# Designing a Nanobody Against Dephospho-CoA Kinase: A Walk Through the Mutants

Our target is dephospho-CoA kinase from Zetaproteobacteria, the enzyme that catalyzes the last step of coenzyme A synthesis. The chemical problem is a mixed surface. A greasy stretch of leucines closes the target's chain, while polar and charged groups of both signs sit close by. A binder has to cover the grease without stranding a charge, and still find partners for the polar groups.

Everything here is computed, not measured: the structures are models, and each outcome is a prediction of binding read from the model's own view of the interface.

The target sequence: MSRLRRIGLTGGIGSGKSTAASMFRELGVPVLDLDRVGHAVTMPDSEGLKALVQAFGERICHTDGSLNRRALADYCFADAERTAQLNSIIHPLIWQQEELWLARQQADYALIEASVLLESGGASRMDQVVVLLADESLRLQRVLSRGRHDKTAFRAIVARQCDDAMRRRLASYIIDNNGDLAALRDQVGRVHTQLLLC

The starting nanobody, our first template: QVQLVESGGGSVQAGGSLRLSCAASGSTSSIYPMGWYRQAPGKQRELVAAINNDGSPVYADFVKGRFTISRDNAKNTVYLQMNSLKPEDTAVYYCKAASSYRPLRRGGYRYWGQGTQVTVSS

Predicted starting complex, target first:
Amino acid sequence: MSRLRRIGLTGGIGSGKSTAASMFRELGVPVLDLDRVGHAVTMPDSEGLKALVQAFGERICHTDGSLNRRALADYCFADAERTAQLNSIIHPLIWQQEELWLARQQADYALIEASVLLESGGASRMDQVVVLLADESLRLQRVLSRGRHDKTAFRAIVARQCDDAMRRRLASYIIDNNGDLAALRDQVGRVHTQLLLC
Amino acid sequence: QVQLVESGGGSVQAGGSLRLSCAASGSTSSIYPMGWYRQAPGKQRELVAAINNDGSPVYADFVKGRFTISRDNAKNTVYLQMNSLKPEDTAVYYCKAASSYRPLRRGGYRYWGQGTQVTVSS
Repeated sequence: MSRLRRIGLTGGIGSGKSTAASMFRELGVPVLDLDRVGHAVTMPDSEGLKALVQAFGERICHTDGSLNRRALADYCFADAERTAQLNSIIHPLIWQQEELWLARQQADYALIEASVLLESGGASRMDQVVVLLADESLRLQRVLSRGRHDKTAFRAIVARQCDDAMRRRLASYIIDNNGDLAALRDQVGRVHTQLLLC
Repeated sequence: QVQLVESGGGSVQAGGSLRLSCAASGSTSSIYPMGWYRQAPGKQRELVAAINNDGSPVYADFVKGRFTISRDNAKNTVYLQMNSLKPEDTAVYYCKAASSYRPLRRGGYRYWGQGTQVTVSS
């Protein structure tokens, strides 16, 4: 192969995507978290923050000049044109970091972990996609136990995400995360063996 | 650099058993998983079973407990014990092996055997 295989890792809120990513890391698989890359490309003094301020004004910043992520989201996601402009600035920066990171990896394959991989059309950049599925009631229970979102916030996020039918259609491998950590680790191991063989 | 030699194919009546073997030779120290694929006429090649270096197996759903994959790491050989064979199992069975990453190749190599015919008569 002339290019390292990139494998998408995604799942709905509360599906256990980050836990599965950690298990792949334990197996020696390099994993890039695109959500953290998105955060990094908009840190103070970054090219991303400068481009966002030029496009949307200082209303998207705190008084110290750092990005106010809630203000950005409130300003942009109420308007389809602003959302498209935001993505046109941010996506190329994220994708550039993804390519640079991939070029440095010496591995059998690499995982690209993203919350909105399918919703953003990112599956087309992946050689294969691993999808975490779990029953919605269990996902809700997990999200509530973590305390970051209430039921209303969970439902709003689910409404913006792909449904399980679309996830199954786009998946190369499915991990059903309805059991305990041992069951998840076993499924991760089986997917890993198949990815190494493929 | 790696050659896979398959054996054990043949013809058998429905309900019968066959044991496939695949021996890897050459630069085998970097071989990681091994497995079996099959291809029936007019169908796509599909995974049957795979096995990691630690002996952890993976099976396709259609196997339903009828086949057992095993591995002898000292001999670099993988086996597929096929029991309760059905006419639907008729196919060419291919051994596959993957090597670990090599720095200058940006990934591991994939090796295929030439295949062995399995025919199950009703």

In the starting model, the binder's Y32 and P33 in CDR1 cover the target's L196 and L197. In CDR2, N52 hydrogen-bonds to T193 and V58 lies against R190, T193 and Q194. In CDR3, K96 hydrogen-bonds to the backbone of L197, Y101 sits over Q106, A107 and D108, and R110 holds the backbone of L196, L197 and C198 despite having the target's R5, a like charge, nearby.

## Y32D, P33I and Y101I

The first mutant changes three contact residues. Y32 touches L196, P33 touches L196 and L197, and Y101 covers the 106–108 loop and makes a backbone hydrogen bond to D108. The calculation strongly disfavors the combination, and the model no longer places the binder reliably. One likely contributor is Y32D, which would set a negative charge against greasy L196. The template stays.

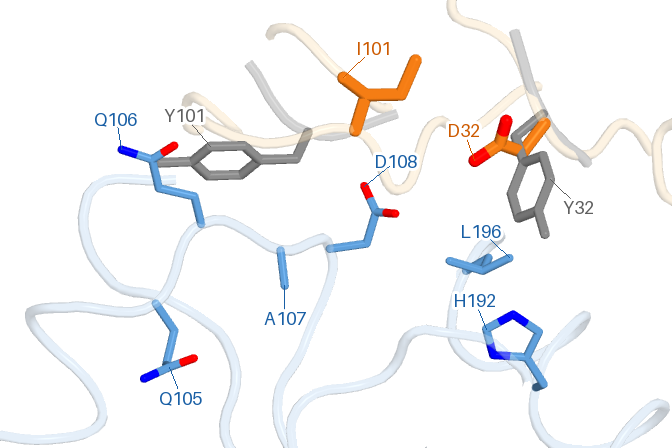
Y32D and Y101I laid onto the template's pose, near target residues Q105, Q106, A107, D108, H192 and L196; old side chains are gray, new ones orange and the target's residues blue. These views use one predicted model apiece and draw its polar contacts as dashes; the text goes by what most predictions agree on, which may be fewer bonds.

## P33V and S100F

Here P33 again starts against L196 and L197, while S100 in CDR3 only grazes D108. This pair is predicted to be severely damaging. With no dependable pose, there are no new contacts to read, and the old ones don't tell us which substitution does the harm. We keep the template.

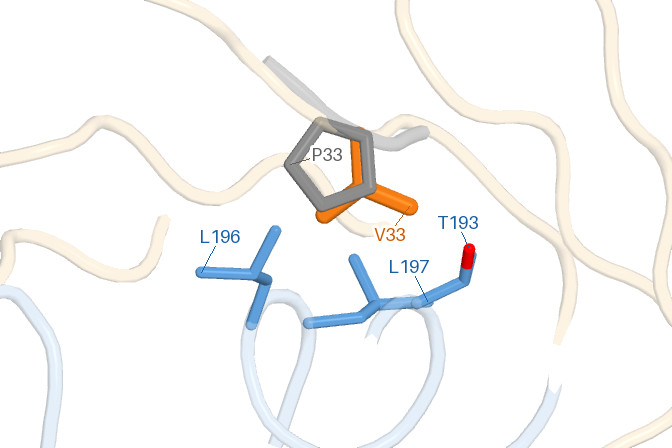
P33V laid onto the template's pose, with target residues T193, L196 and L197.

## Y32S, P33F and R105M

Y32 and P33 hold their leucine contacts, and R105 in CDR3 has no steady partner. What happens when all three change? The modelled interface deteriorates drastically, again without a trustworthy pose. Y32S probably contributes, since serine is too small to replace tyrosine's broad ring over L196. Nothing carries forward.

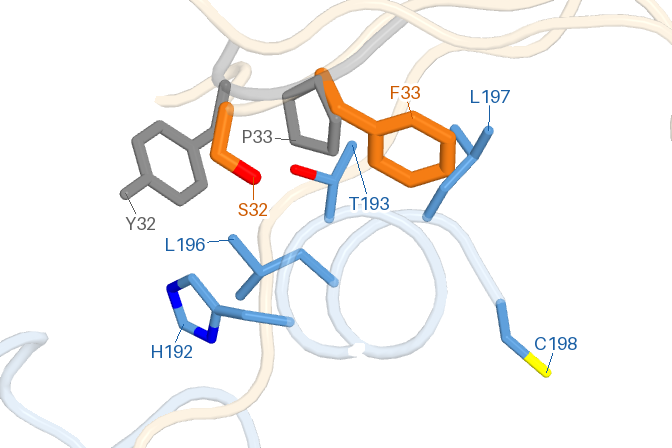
P33F and Y32S laid onto the template's pose, with target residues H192, T193, L196, L197 and C198.

## P33A, Y101G and Y109S

Now P33 and Y101 lose bulk together, giving up the contacts we have just seen, and Y109 in CDR3, which has no steady partner, becomes serine. The calculation favors this mutant, and all three substitutions enter the template.

The binder shifts in the model. A33 rests on T193 and L197, G101 makes only light contacts, and S109 hydrogen-bonds to D108. Elsewhere, Y32 reaches H192, Y37 hydrogen-bonds to the backbone of L197, and S56 hydrogen-bonds to D186. The smaller side chains may let the binder settle differently, but we can't divide the credit among them.

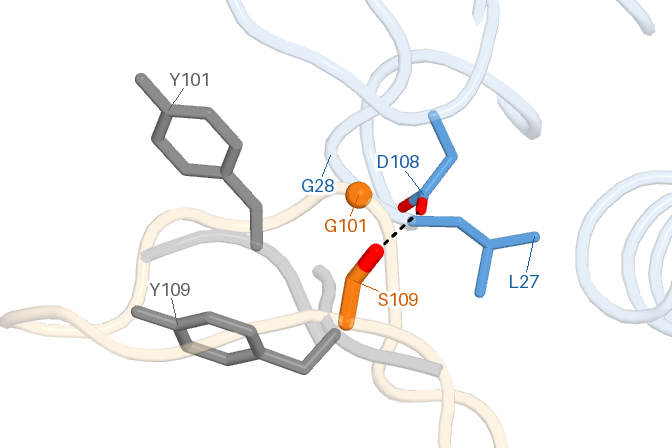
Y101G and Y109S, with the old binder laid onto the new pose, near target residues L27, G28 and D108.

## S30G

S30, in CDR1, has no steady contact with the target. Replacing it with glycine leaves the prediction essentially unchanged. G30 has no steady contact either, which fits a position that matters little to the interface. The template keeps S30.

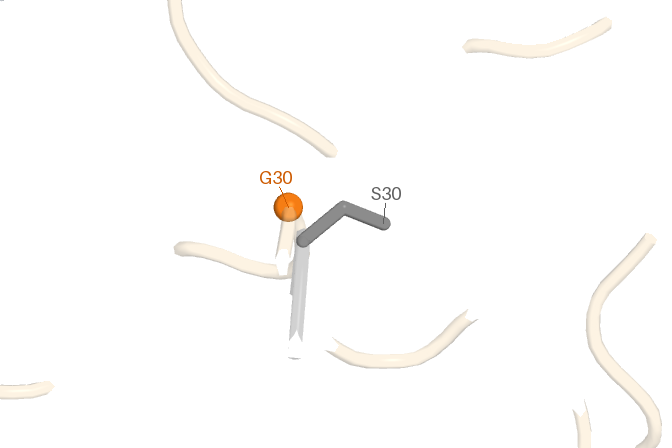
S30G in CDR1, with no target residue close enough to be drawn.

## I31L

Next door, I31 also lacks a steady target contact. I31L, tested alone, is predicted to be advantageous, so L31 joins the template. Yet L31 gains no steady contact of its own. The contacts don't explain the improvement; an indirect effect on the loop is possible, but unproven.

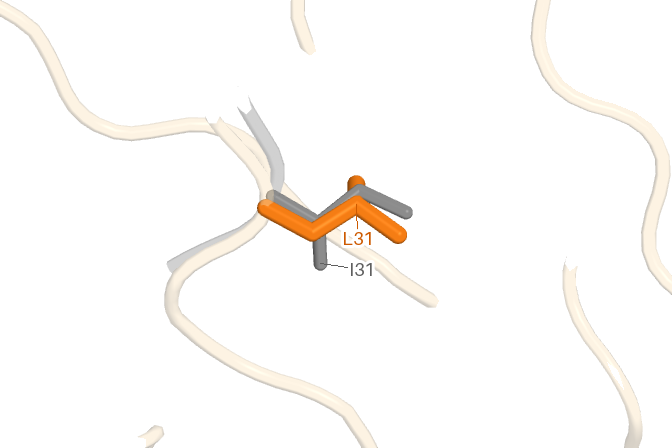
I31L in CDR1, with no target residue close enough to be drawn.

## N52T and G101F

N52 in CDR2 now lies lightly against G189, R190 and T193, and G101 grazes L27 and G28. Changing both is expected to hurt badly, and the model loses its reliable placement. A large phenylalanine may not fit where glycine sits, though N52T changes too and can't be cleared. The template is unchanged.

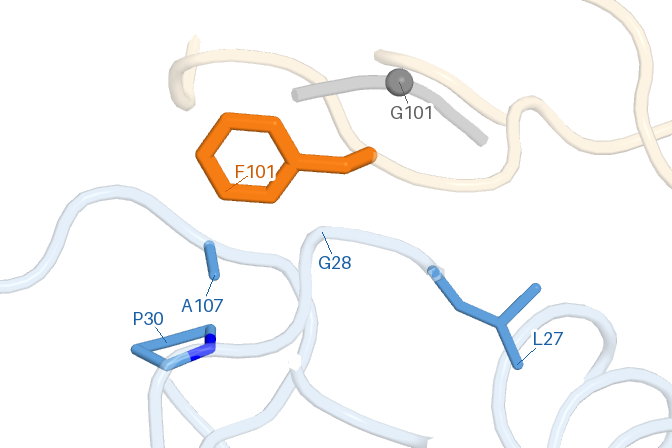
G101F laid onto the template's pose, with target residues L27, G28, P30 and A107.

## A33R

This single substitution puts arginine where A33 rests against T193 and L197. The predicted loss is large, and no dependable pose survives. Because nothing else changes, the result belongs to this position: a long, charged side chain probably suits neither the space nor the greasy neighbor L197. A33 remains.

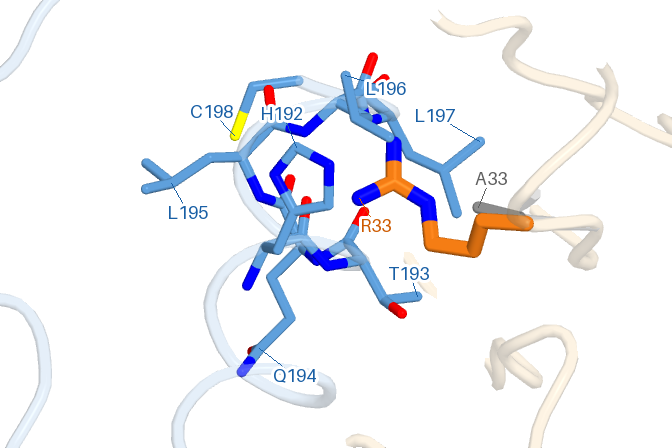
A33R laid onto the template's pose, with target residues H192, T193, Q194, L195, L196, L197 and C198.

## L104H

L104 in CDR3 lies against the target's A107, Y109, H192 and L196, and shares a backbone hydrogen bond with G28. Even so, L104H is predicted to be tolerated, with almost no net change. H104 has no steady contact, and S109 loses its bond to D108, but G101 and G108 each make a backbone hydrogen bond to that same aspartate. These gains may offset the losses. The template keeps L104.

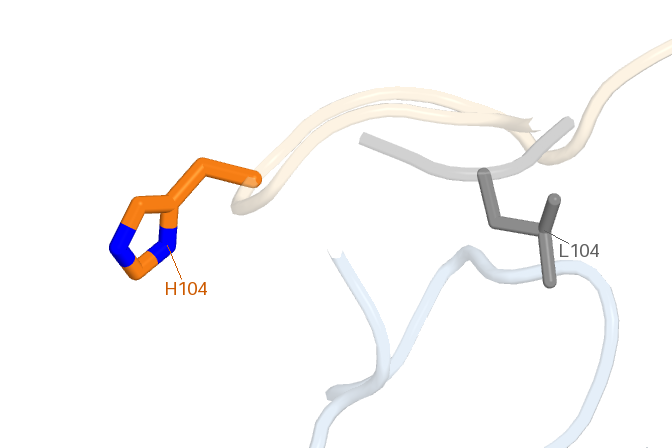
L104H, with the old binder laid onto the new pose and no target residue close enough to be drawn.

## S56D and L104P

S56 in CDR2 hydrogen-bonds to D186 and touches R190; L104 has the contacts just described. Together, S56D and L104P bring a heavy predicted loss. D56 now sits near D186, and two negative charges repel, a plausible part of the cost. P104 has no steady contact, while K96 gains a hydrogen bond to the backbone of C198. Both substitutions are dropped.

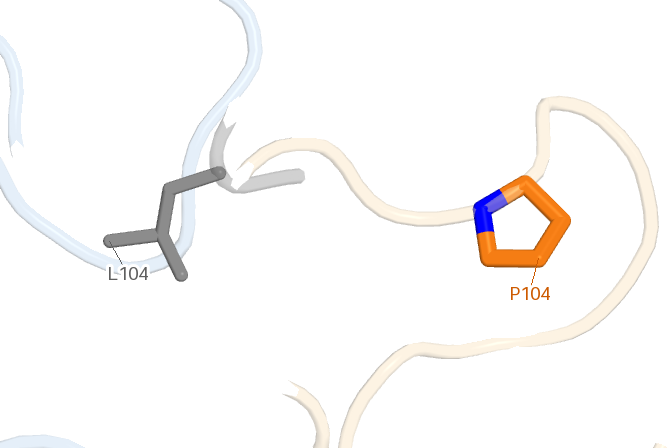
L104P, with the old binder laid onto the new pose and no target residue close enough to be drawn.

## M34F and R105N

M34 in CDR1 brushes L197, and R105 lightly meets Q106, A107 and D108. The modelled interface deteriorates, though less severely than in the mutants that lose their pose. F34 still brushes L197, N105 spreads light contacts from G28 to A107, and N52 hydrogen-bonds to T193. Against that, Y32 and S100 let go of L27, and A33 leaves T193; those losses probably outweigh the gains. The template stands.

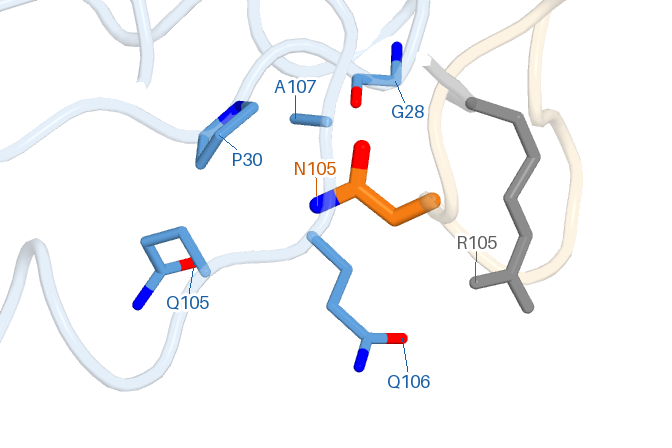
R105N, with the old binder laid onto the new pose, near target residues G28, P30, Q105, Q106 and A107.

## A33K, A50N and R106N

A33 rests on T193 and L197, and A50 in CDR2 touches the same two residues lightly. R106 in CDR3 lies against L4, A107 and D108 and hydrogen-bonds to the backbone of S2. Replacing all three is predicted to be highly damaging, with no reliable pose. A33K likely shares the problem of A33R, a long charged group beside L197, but the other two may contribute. We return to the template.

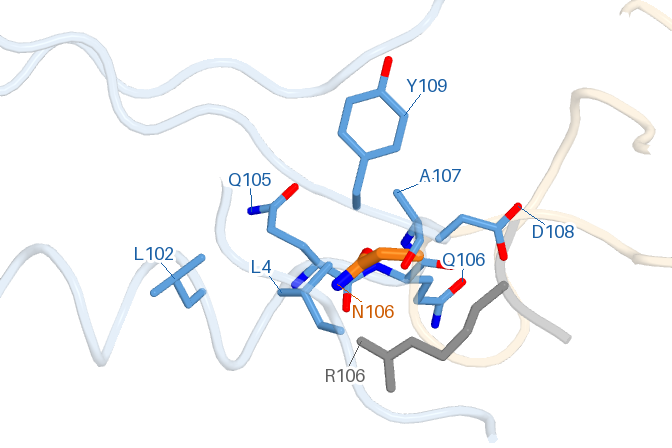
R106N laid onto the template's pose, with target residues L4, L102, Q105, Q106, A107, D108 and Y109.

## A33P, P57Y and L104Y

This mutant restores the original proline at 33, changes P57, which skims R190, and replaces L104 with tyrosine. The calculation disfavors it strongly. P33 does cover T193, L196 and L197, and Y57 still skims R190, but Y104 only grazes Q106 and A107. The pose moves, and Y32 loses L27 and H192, the likeliest cost we can see. None of the three is kept.

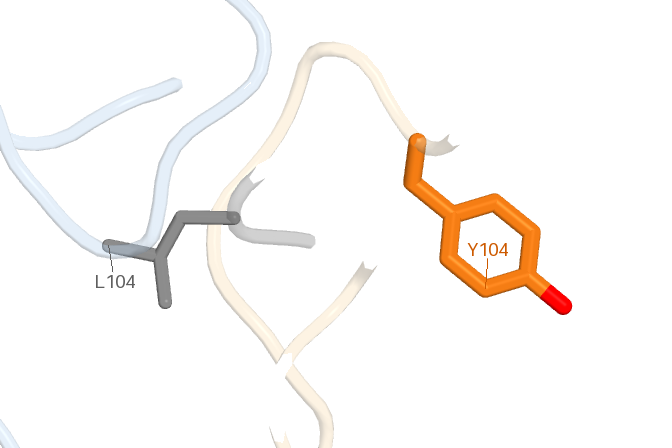
L104Y, with the old binder laid onto the new pose and no target residue close enough to be drawn.

## Y32N, K96S and L104S

Y32 covers L27, H192 and L196; K96 hydrogen-bonds to the backbone of L197 and lies along it; L104 keeps its familiar contacts. Swapping all three for small polar residues brings a large predicted loss and no dependable pose. Small side chains can't span what these longer ones cover, though we can't say which loss matters most. The template holds.

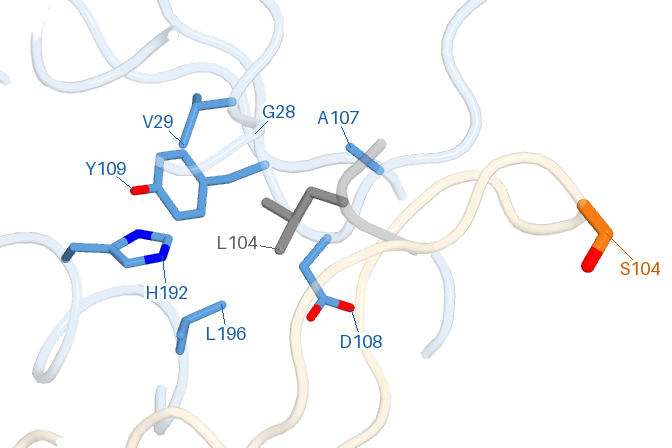
L104S laid onto the template's pose, with target residues G28, V29, A107, D108, Y109, H192 and L196.

## S99L and P103G

In CDR3, S99 brushes L196 and P103 brushes G28. With both replaced, the modelled interface improves, and L99 and G103 enter the template. Their own contacts stay light: L99 on L196, G103 on Q106. The larger changes are nearby. L104 now shares a backbone hydrogen bond with D108, and R106 forms a salt bridge with D108, although it also sits near R5 and S109 loses its bond. Opposite charges meeting at D108 may explain the gain, but not which substitution brings it.

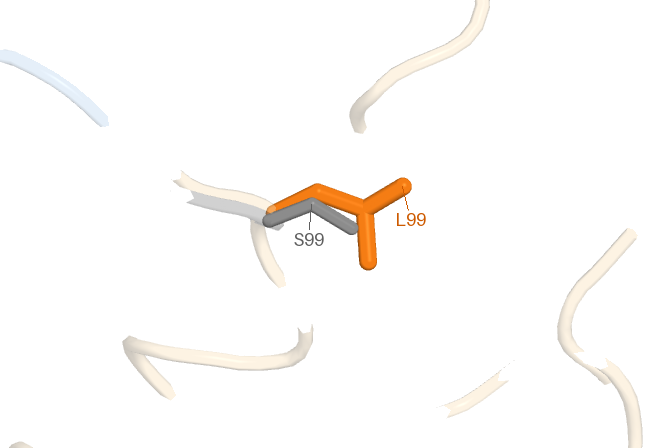
S99L in CDR3, with no target residue close enough to be drawn.

## Y32W and A98I

Y32 still covers L27, H192 and L196, and A98 in CDR3 touches L196. Trading them for larger residues is predicted to be severely damaging. W32 actually finds L27, G189 and H192 and hydrogen-bonds to T193, and I98 keeps L196. But the pose shifts, A33 loses T193 and L197, and S56 loses D186. The added bulk may push these neighbors out of place. Y32 and A98 remain.

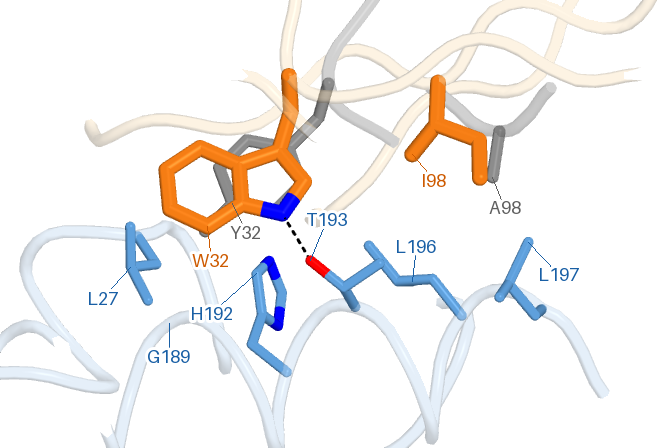
Y32W and A98I, with target residues L27, G189, H192, T193, L196 and L197.

## G101Y and L104P

G101 grazes L27 and G28, while L104 shares its backbone hydrogen bond with D108. This pair gives a clear predicted loss. That is instructive, because Y101 makes many contacts, from G28 to P30 and on to A107, D108, H192 and L196. P104 touches Q106, but S100 loses its hydrogen bonds to H192 and the backbone of L27, and Y32 leaves L27. New surface contact probably doesn't repay those losses. The template is unchanged.

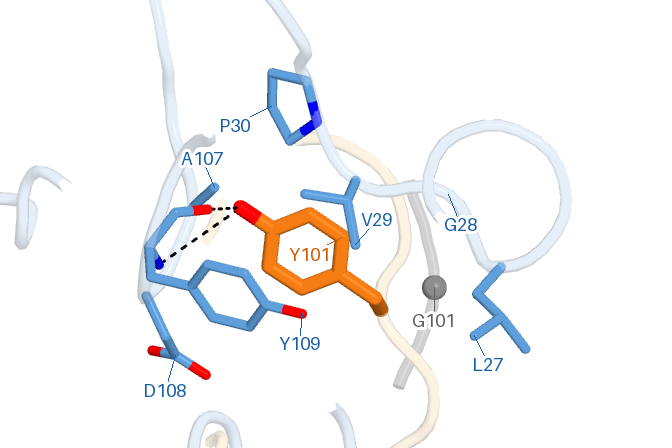
G101Y, with target residues L27, G28, V29, P30, A107, D108 and Y109.

## The final design

The template left standing carries I31L, P33A, S99L, Y101G, P103G and Y109S, and is predicted to be far better than the starting nanobody.

The final sequence: QVQLVESGGGSVQAGGSLRLSCAASGSTSSLYAMGWYRQAPGKQRELVAAINNDGSPVYADFVKGRFTISRDNAKNTVYLQMNSLKPEDTAVYYCKAALSGRGLRRGGSRYWGQGTQVTVSS

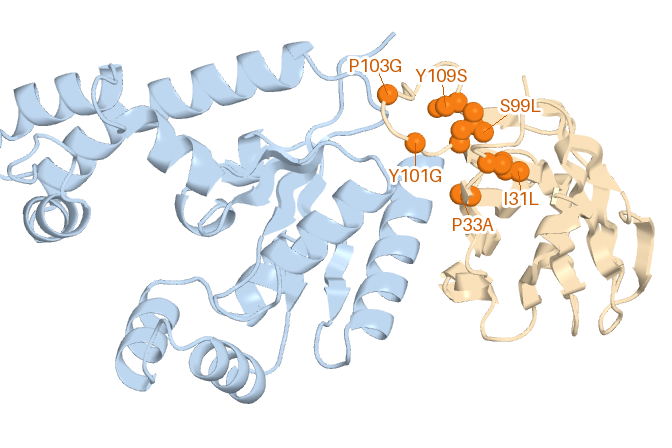
The whole final complex, with the target in pale blue, the binder in pale orange and the side chains that differ from the start as orange spheres.

## What this target wants from a binder

The predictions favor tyrosine at 32, covering L27, H192 and L196. Aspartate, serine, asparagine and even tryptophan all appear there in strongly disfavored mutants, though never alone. Position 33 favors small alanine against T193 and L197. Arginine is the clear warning, since it fails by itself; lysine and the bulkier greasy residues fail only in company.

Polar groups should match their partners. S56 suits D186, where another negative charge is best avoided. K96 reaches the backbone of L197, and R106 and R110 both form salt bridges with D108, which may offset their closeness to R5.

In CDR3, glycine at 101 belongs to the best design, and large side chains returned there do poorly, always alongside another change. Position 104 tolerates histidine, while proline, serine and tyrosine appear only in losing combinations. Finally, leucine at 31 is predicted to help without touching the target, a reminder that contacts don't explain everything.